The target is the transcription elongation factor GreA from a SAR202 cluster bacterium. Its binding site combines strands, short helical segments and loops, with nonpolar side chains among polar and charged ones.

Target sequence: MHSGSQLSQEGYDRLVAQLEDLKDQRALVLEDIKRAMADKDFRENAPLDAAKDQQGIIELRIRELEASINNAQILPVGASSKVARSSVGAKITLKDTNSGKTVAYTLVDVREADVTEGKISTTSPVGQALLDRSVGDEVTINVPKGTLRYQVQRITGIS

Starting binder, a 70-residue minibinder: SRRLMRIIKSLAKAIIREAPSPEEAQADMEEIAFGSENEEEIIEDLIEYLISIVGEERARRIVREILAAQ

Here is the predicted structure of the unmutated complex.
């Protein structure tokens, strides 16, 4: 039994990031082509040939990534686990109901917690508020600066 | 920015080192990060938190060391 046609949220995000990087590379190659074409002699223009070769490689990779992204089915939970509630290891995507901003955090053991990487300890009050949640749940978190209200939009985990 | 994130990481490490309860300090830092709009605000709040656990004079020394190391 195999579910290799499905994609975790982290896998999806990685593909989108790769696509954006390739689009940036494409822009640079386009500038190289423009410079080479300004030379006005195309018969023996090695810089133009090299830029066109690179363009072809980049375009193919872009089309392959776009196809993978377009055909992806993002699981509400980890790629090989049943529909589940949030637990240790899960990445939870939240929408701030006031501002509409979306943020994502990963629930981890306290020893792996790192606020700069969005890793929230499951033993902390913030982590406890995000545990055992399902998509669609509203979560209220009280912090010194006020009350934060989120709606759980997505839960991705690792099987 | 990368520099601001390095400062935040250094502040967080210092707070864990200095705190009487590393677990409580981690939880408090999560609340600070969750409630903040940007990296500069996180830094300001982490410095205030550091002051609350070690006092202004020691906190100032720690911050100077962190900035000098950047």
């Amino acid at each position: 039994m195999h579910s290799g046609s499905q994609l975790s949220q982290e896998g999806y995000d990685r593909l989108v990031a790769q696509l954006e990087d390739l689009k940036d590379q494409r822009a640079l190659v386009l500038e190289d082509i423009k410079r080479a074409m300004a030379d006005k002699d195309f018969r023996e223009n090695a810089p133009l040939d090299a830029a066109k070769d690179q363009q072809g490689i980049i375009e193919l990779r872009i089309r392959e990534l776009e196809a993978s992204i377009n055909n992806a089915q993002i699981l509400p939970v980890g790629a090989s686990s049943k529909v589940a509630r949030s637990s240790v290891g899960a990445k939870i995507t939240l929408k701030d109901t006031n501002s509409g901003k979306t943020v994502a955090y990963t629930l981890v053991d306290v020893r792996e917690a790192d606020v700069t990487e969005g890793k929230i300890s499951t033993t902390s009050p913030v982590g406890q508020a995000l545990l055992d949640r399902s998509v669609g749940d509203e979560v209220t978190i009280n912090v010194p600066k006020g009350t934060l209200r989120y709606q759980v939009q997505r839960i991705t985990g690792i099987s | 920015s990368r520099r601001l994130m390095r400062i935040i990481k250094s502040l967080a490490k210092a707070i864990i080192r200095e705190a009487p309860s590393p677990e409580e300090a981690q939880a408090d830092m999560e609340e600070i990060a969750f409630g903040s709009e940007n990296e500069e605000e996180i830094i300001e709040d982490l410095i205030e938190y550091l002051i609350s656990i070690v006092g202004e004079e020691r906190a100032r020394r720690i911050v100077r060391e962190i900035l000098a190391a950047q």

All structures and binding outcomes here are computed predictions, with nothing measured in an assay. Residues numbered above 100 belong to the target, and lower numbers to the binder unless stated otherwise. The binder's second helix lies across the site, while its first helix touches Thr116 and its third reaches Lys145. Each candidate is compared with the parent sequence, the best design up to that point.

## Candidate 1

Against the target, the Gln26Tyr, Glu30Ile, Glu31Phe form is predicted to perform far worse than the parent sequence, and it finds no reliable pose. All the substitutions are in the second helix. Glu30 normally lies against Val115 and Ile120 while hydrogen bonding to Ser124 and the Ser121 backbone. Isoleucine cannot make those bonds, a plausible cost, though new bulk at 26 and 31 may contribute.

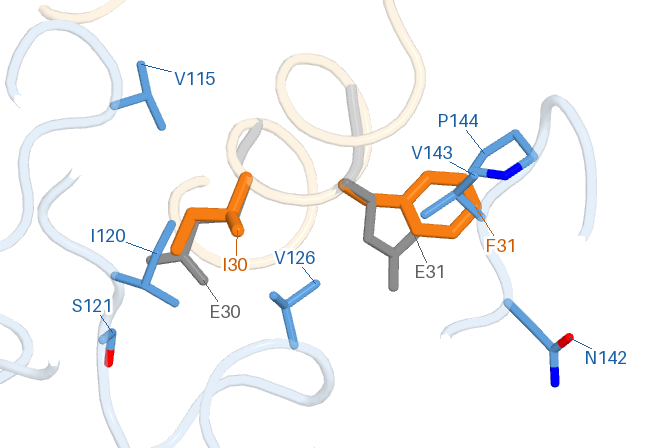
Glu30Ile and Glu31Phe laid onto the parent pose near Ile120, Ser121 and Val143, with old side chains gray, new ones orange and target residues blue. In every panel, a dashed line is a polar contact in that particular model; the description keeps to bonds found in a majority of the models.

## Candidate 2

With Gln26Leu and Phe34Leu, the binder is predicted to bind more avidly, and this becomes the parent sequence. Leu26 keeps the contact with Ala113, now through a nonpolar side chain. Leu34 sits in the hydrophobic patch of Tyr105, Val126, Ile141 and Leu148, giving up phenylalanine's reach to Ile120 and Tyr150. A smaller side chain may seat the helix more comfortably, but either substitution could account for the gain.

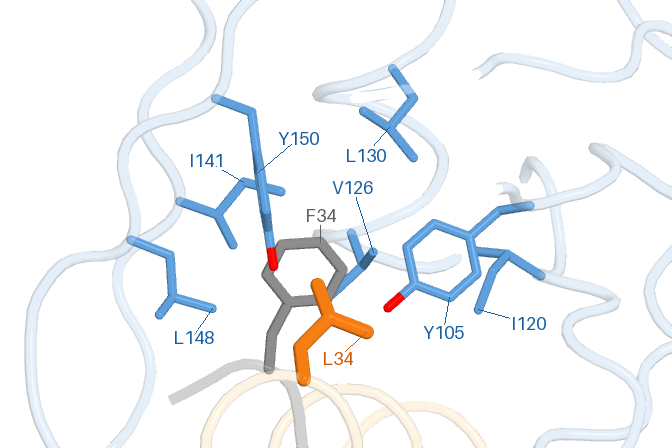
Phe34Leu among Tyr105, Val126, Ile141 and Leu148.

## Candidate 3

The short version for Ile16Leu, Glu23Arg and Asn38Thr: much worse predicted binding. Glu23 rests on Val110 and hydrogen bonds to Thr123, whereas arginine only grazes Thr123. Positions 16 and 38 stay off the target. The lost contacts are the visible cost, although effects on the binder's fold cannot be excluded.

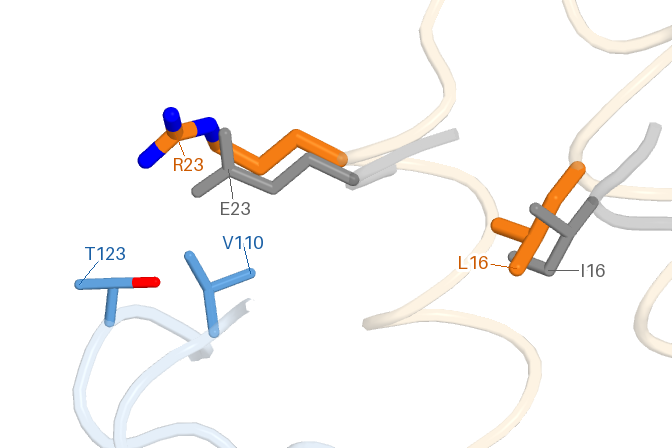
Glu23Arg and Ile16Leu, with target residues Val110 and Thr123.

## Candidate 4

Against the parent sequence, Glu31Phe with Ala33Leu is predicted to leave binding about the same, so neither is kept. Phe31 extends the contact with Val143 to Pro125, Val126 and Pro144, and Leu33 settles against Val115, which alanine hardly reaches. Lys9 gains a salt bridge to Glu117 while Met5 leaves Thr116. Position 31 evidently has room for a ring, but the added contact brings no net benefit.

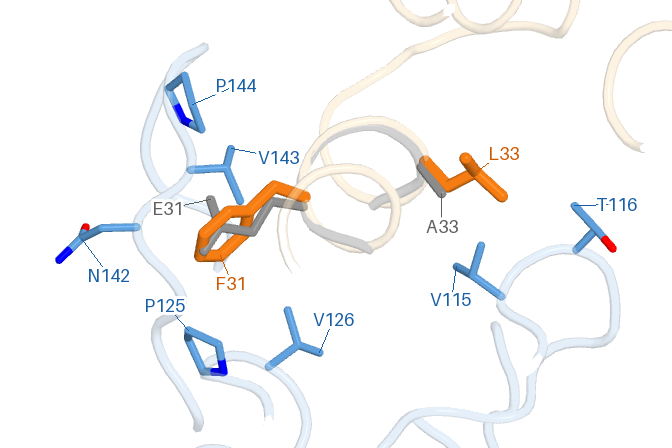
Glu31Phe and Ala33Leu near Val115, Pro125, Val126 and Val143.

## Candidate 5

The Glu31Asp, Leu34Phe form is predicted to perform far worse than the parent sequence, with no dependable placement on the target. Aspartate draws the charge closer to the helix and offers Val143 less carbon surface. Phenylalanine returns bulk to the hydrophobic patch, but the starting binder docks with Phe34, so that reversal alone seems an incomplete explanation.

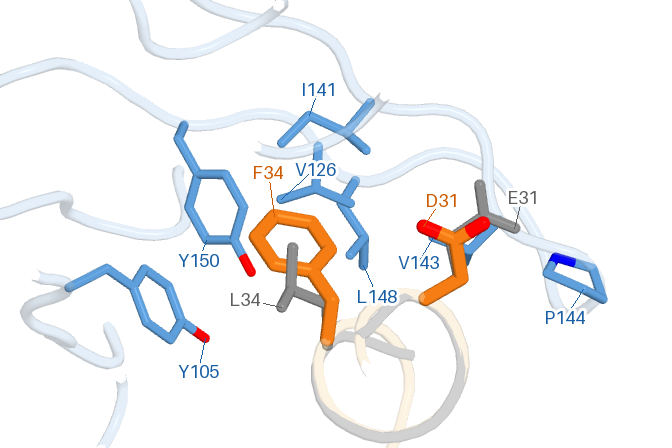
Leu34Phe and Glu31Asp laid onto the parent pose near Tyr105, Ile141 and Val143.

## Candidate 6

With Arg2Met and Glu41Lys, the binder is expected to bind far less avidly, and its pose becomes uncertain. Arg2 has no lasting target contact, but Glu41, in the third helix, forms a salt bridge with Lys145. Lysine replaces that attraction with like charges, which probably contributes to the loss.

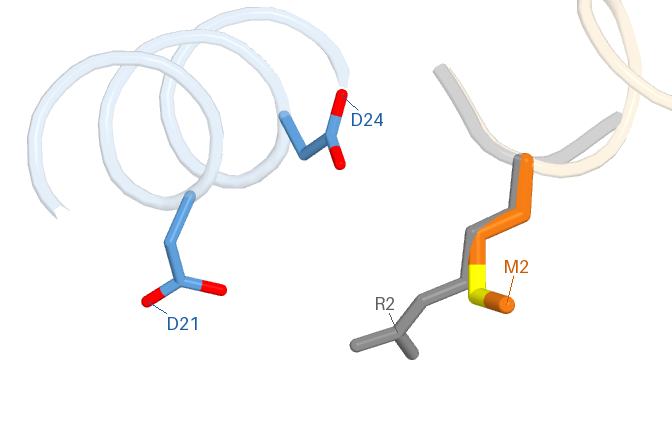
Arg2Met laid onto the parent pose, with the target's Asp21 and Asp24.

## Candidate 7

The short version for Glu24Gln, Ala33Leu and Gln70Asn: better predicted binding, and all are carried forward. Only Leu33 meets the target, giving Val115 a nonpolar partner. Glu30 also gains contact with Val126, and Lys9 pairs with Glu117 as Met5 leaves Thr116. Leu33 is the natural explanation, yet it brings no gain alongside Phe31 in candidate 4, so the credit remains shared.

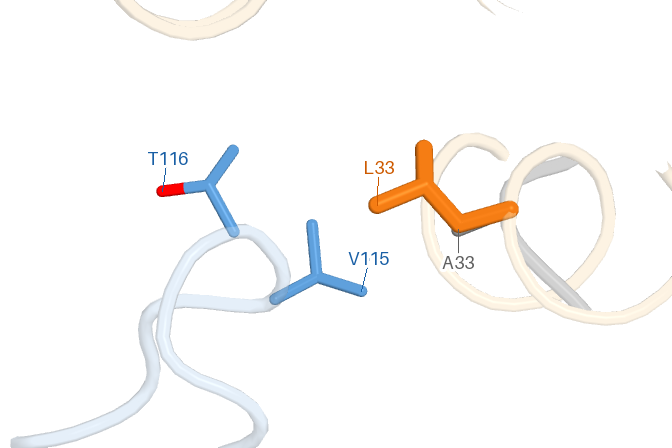
Ala33Leu beside Val115 and Thr116.

## Candidate 8

Against the parent sequence, Lys9Leu, Glu30Met and Glu31Asp are predicted to leave a far poorer binder, without a settled pose. Leucine in the first helix cannot reproduce the Lys9 hydrogen bond to Thr116 or its salt bridge to Glu117. Methionine preserves length at 30 but lacks the carboxylate that holds the serines, and aspartate shortens the reach toward Val143 and Pro144.

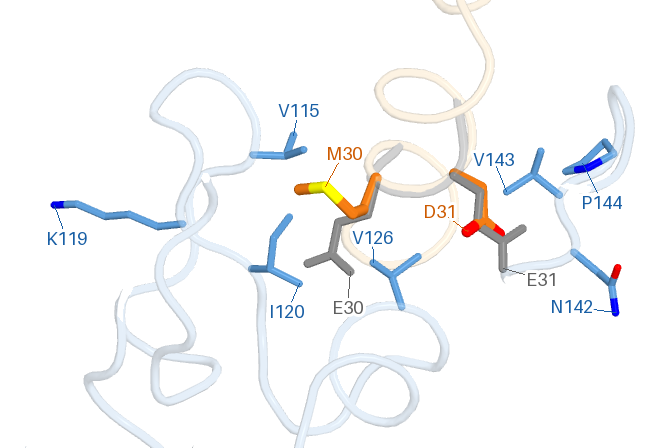
Glu30Met and Glu31Asp laid onto the parent pose near Val115, Ile120 and Val143.

## Candidate 9

Against the target, the Glu30Ile, Glu31Leu form is expected to perform far worse than the parent sequence, and no convincing pose emerges. Nonpolar side chains might seem suited to the surrounding valines. However, this pair removes adjacent negative charges and leaves Ser121 and Ser124 without their binder partner, which extra hydrophobic surface apparently cannot offset.

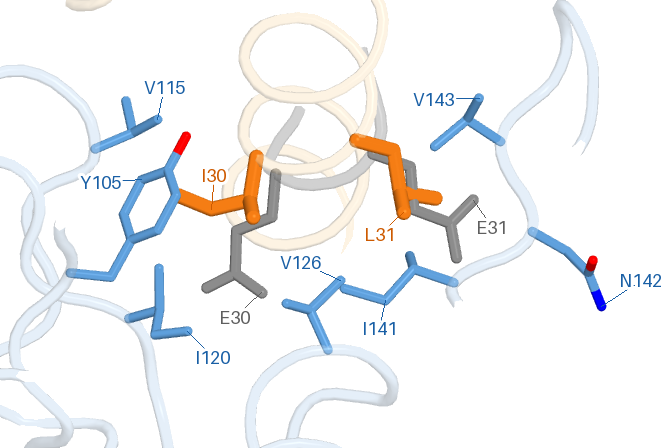
Glu30Ile and Glu31Leu near Ile120, Val126 and Val143.

## Candidate 10

With Glu23Gln, Glu30Gln and Asp45Lys, the binder is predicted to bind much less avidly, and it cannot be placed reliably. Glutamine retains glutamate's shape, but its neutral amide is a weaker acceptor for Thr123 at position 23 and for the serines at 30. Lys45 also removes a salt bridge to Lys145, so the charge at 30 is not tested alone.

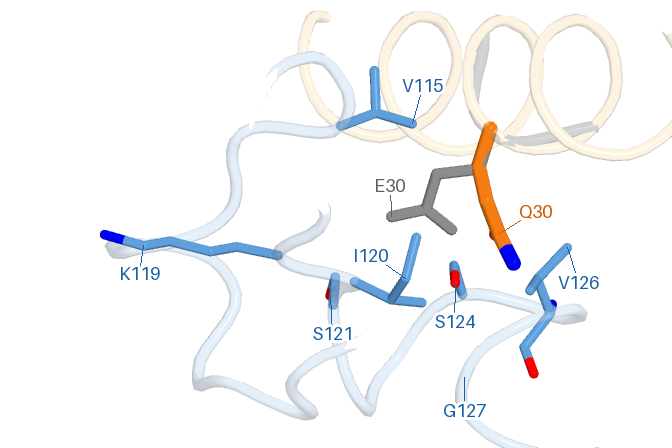
Glu30Gln laid onto the parent pose near Ser121, Ser124 and Val126.

## Candidate 11

The short version for Lys9Ile, Leu33His and Glu41His: far worse computed binding, with no trustworthy pose. Isoleucine forfeits the polar links to Thr116 and Glu117. Histidine puts a polar ring against Val115 at position 33, and at 41 it lacks the negative charge that attracts Lys145. Each helix is altered, and the losses may add up.

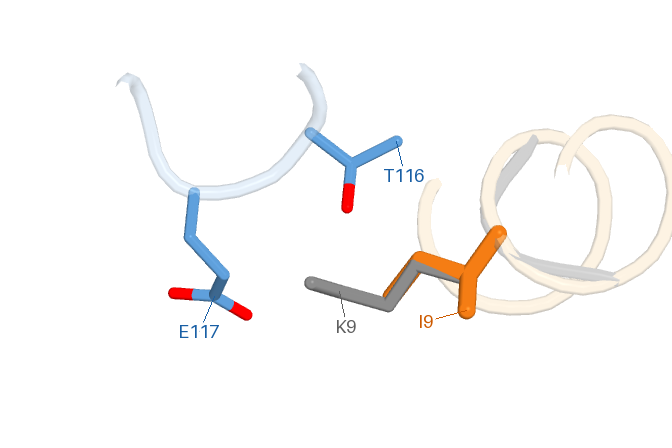
Lys9Ile laid onto the parent pose beside Thr116 and Glu117.

## Candidate 12

Against the parent sequence, Glu30Arg with Gly35Ala is predicted to leave a much poorer binder whose position is unresolved. Arginine is a long, positive hydrogen bond donor, a poor match for a spot that accommodates a carboxylate. Gly35 skims Val143, Lys145 and Leu148, so even a methyl group might crowd that approach.

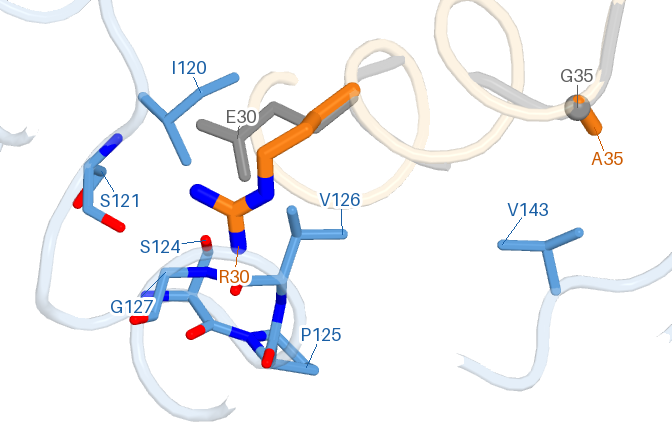
Glu30Arg and Gly35Ala laid onto the parent pose near Ser121, Ser124 and Val143.

## Candidate 13

The Glu30Phe, Glu31Phe form is predicted to perform far worse than the parent sequence and yields no credible pose. Because Phe31 is tolerated in candidate 4, suspicion falls mainly on Phe30. Its ring needs more room between Val115, Ile120 and Val126 and cannot replace the hydrogen bonds to the serines.

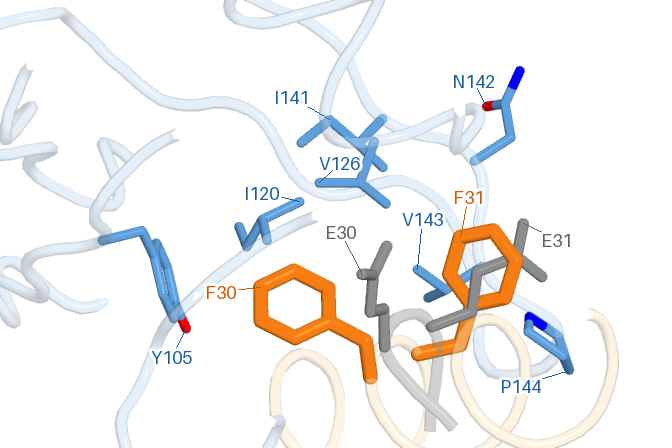
Glu30Phe and Glu31Phe near Ile120, Val126 and Val143.

## Candidate 14

With Ala27Gly and Glu41Lys, the binder is predicted to bind less avidly. Glycine loses most of alanine's contact with Ser124 and may loosen the second helix. Neither Lys41 nor Asp45 pairs with Lys145, and the gains elsewhere, including a Glu37 salt bridge to Lys101 and a Leu34 backbone hydrogen bond to Lys145, apparently fall short. The pose survives, so Lys41 alone need not cause the collapse seen in candidate 6.

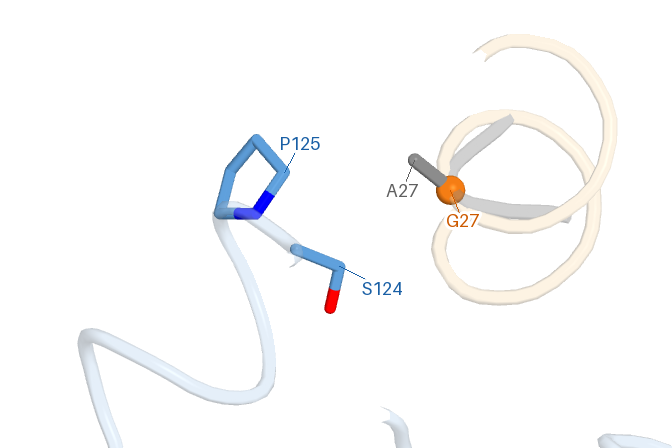
Ala27Gly beside Ser124 and Pro125.

## Candidate 15

The short version for Lys9Ser, Glu30Met and Asp45Ile: far worse predicted binding, with no well-defined pose. Serine is too short and uncharged to bridge to Glu117, methionine gives up the bonds to Ser121 and Ser124, and isoleucine cannot pair with Lys145. Polar anchors disappear across the interface, so their separate costs are unknown.

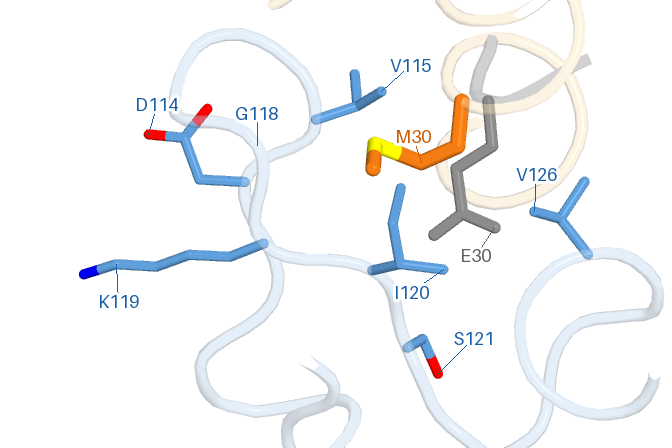
Glu30Met laid onto the parent pose near Val115, Ile120 and Ser121.

## Candidate 16

Against the parent sequence, Gly35Leu with Glu37Gln is predicted to leave a far poorer binder. Leu35 presses against Val143, Lys145, Gly146 and Leu148, which glycine at most brushes, while Gln37, in the following loop, loses a faint contact with Lys101. Glu41 parts from Lys145 and Glu30 from Val126. The added bulk may wedge the binder away from this target loop.

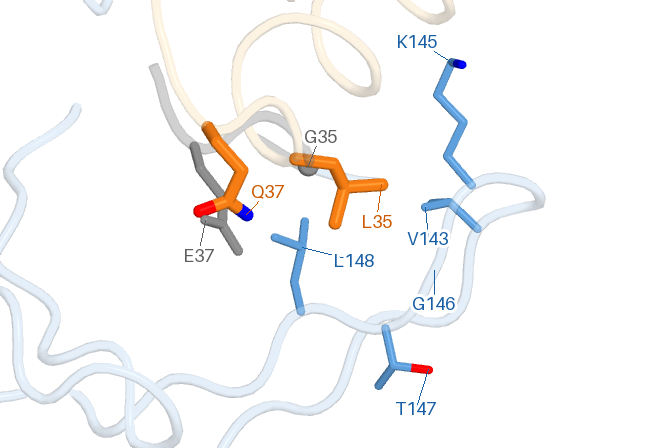
Gly35Leu and Glu37Gln, with Val143, Lys145, Gly146 and Leu148.

## Candidate 17

Against the target, the Ile42Phe, Ile51Thr form is predicted to perform better than the parent sequence, and it takes over that role. Phe42 reaches from the third helix to Val115, which isoleucine does not, while position 51 stays clear of the target. Met29 joins in at Val115, Leu33 reaches Tyr105 and Ile8 meets Thr116. This nonpolar cluster plausibly outweighs the loss of the Lys9 salt bridge and the Glu23 contacts with Val110 and Thr123, though Thr51 may also contribute.

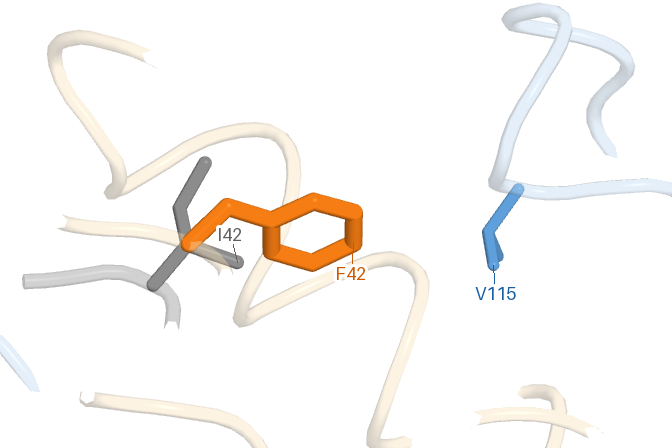
Ile42Phe beside Val115.

## Candidate 18

With Met29Ala and Asp45Asn, the binder is expected to bind far less avidly. Alanine scarcely reaches Val115, opening the cluster that methionine helps to close. Asparagine keeps aspartate's size but loses its charge and the salt bridge to Lys145. A new hydrogen bond from the Glu37 backbone to Lys101 does not appear to compensate.

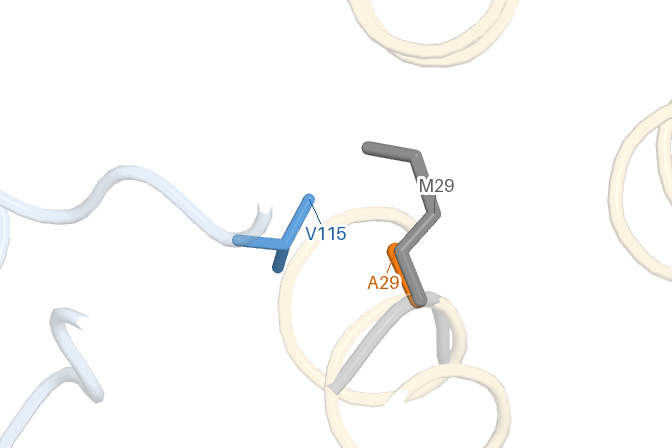
Met29Ala beside Val115.

## The resulting design

Candidate 17 is the best design overall, with a confidently modelled interface and predicted binding far better than that of the starting binder. It carries Glu24Gln, Gln26Leu, Ala33Leu, Phe34Leu, Ile42Phe, Ile51Thr and Gln70Asn.

Final sequence: SRRLMRIIKSLAKAIIREAPSPEQALADMEEILLGSENEEEFIEDLIEYLTSIVGEERARRIVREILAAN

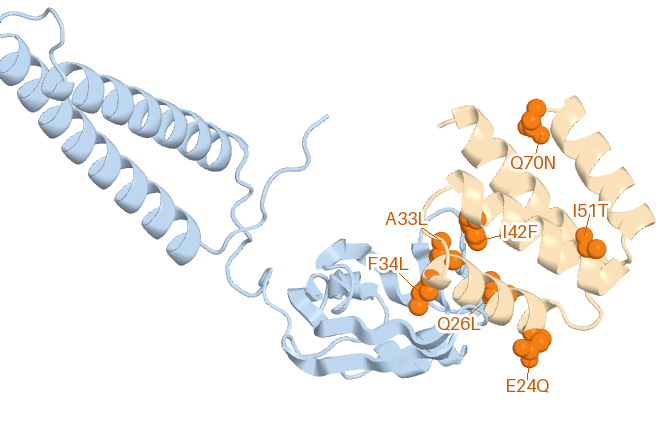
The whole final complex, with the target pale blue, the binder pale orange and side chains that differ from the start as orange spheres.

The predictions favor keeping glutamate at binder position 30, bonded to Ser121 and Ser124. Every candidate that replaces it loses its pose, although each also carries other substitutions. Around it they favor nonpolar side chains: Leu34 in the patch of Tyr105, Val126, Ile141 and Leu148, Leu26 against Ala113, and Met29, Leu33 and Phe42 around Val115. At the edges they favor acids, with Glu41 and Asp45 facing Lys145 and Glu37 facing Lys101, while Ile8 and Lys9 rest against Thr116.

Position 31 appears to accept glutamate or phenylalanine, whereas aspartate occurs only in much poorer candidates. The predictions argue against adding bulk at Gly35, trimming Ala27 or Met29, and neutralizing or reversing the charges opposite Lys145. Added hydrophobic contact looks most useful where it leaves the central hydrogen bonds and the Lys145 salt bridges intact.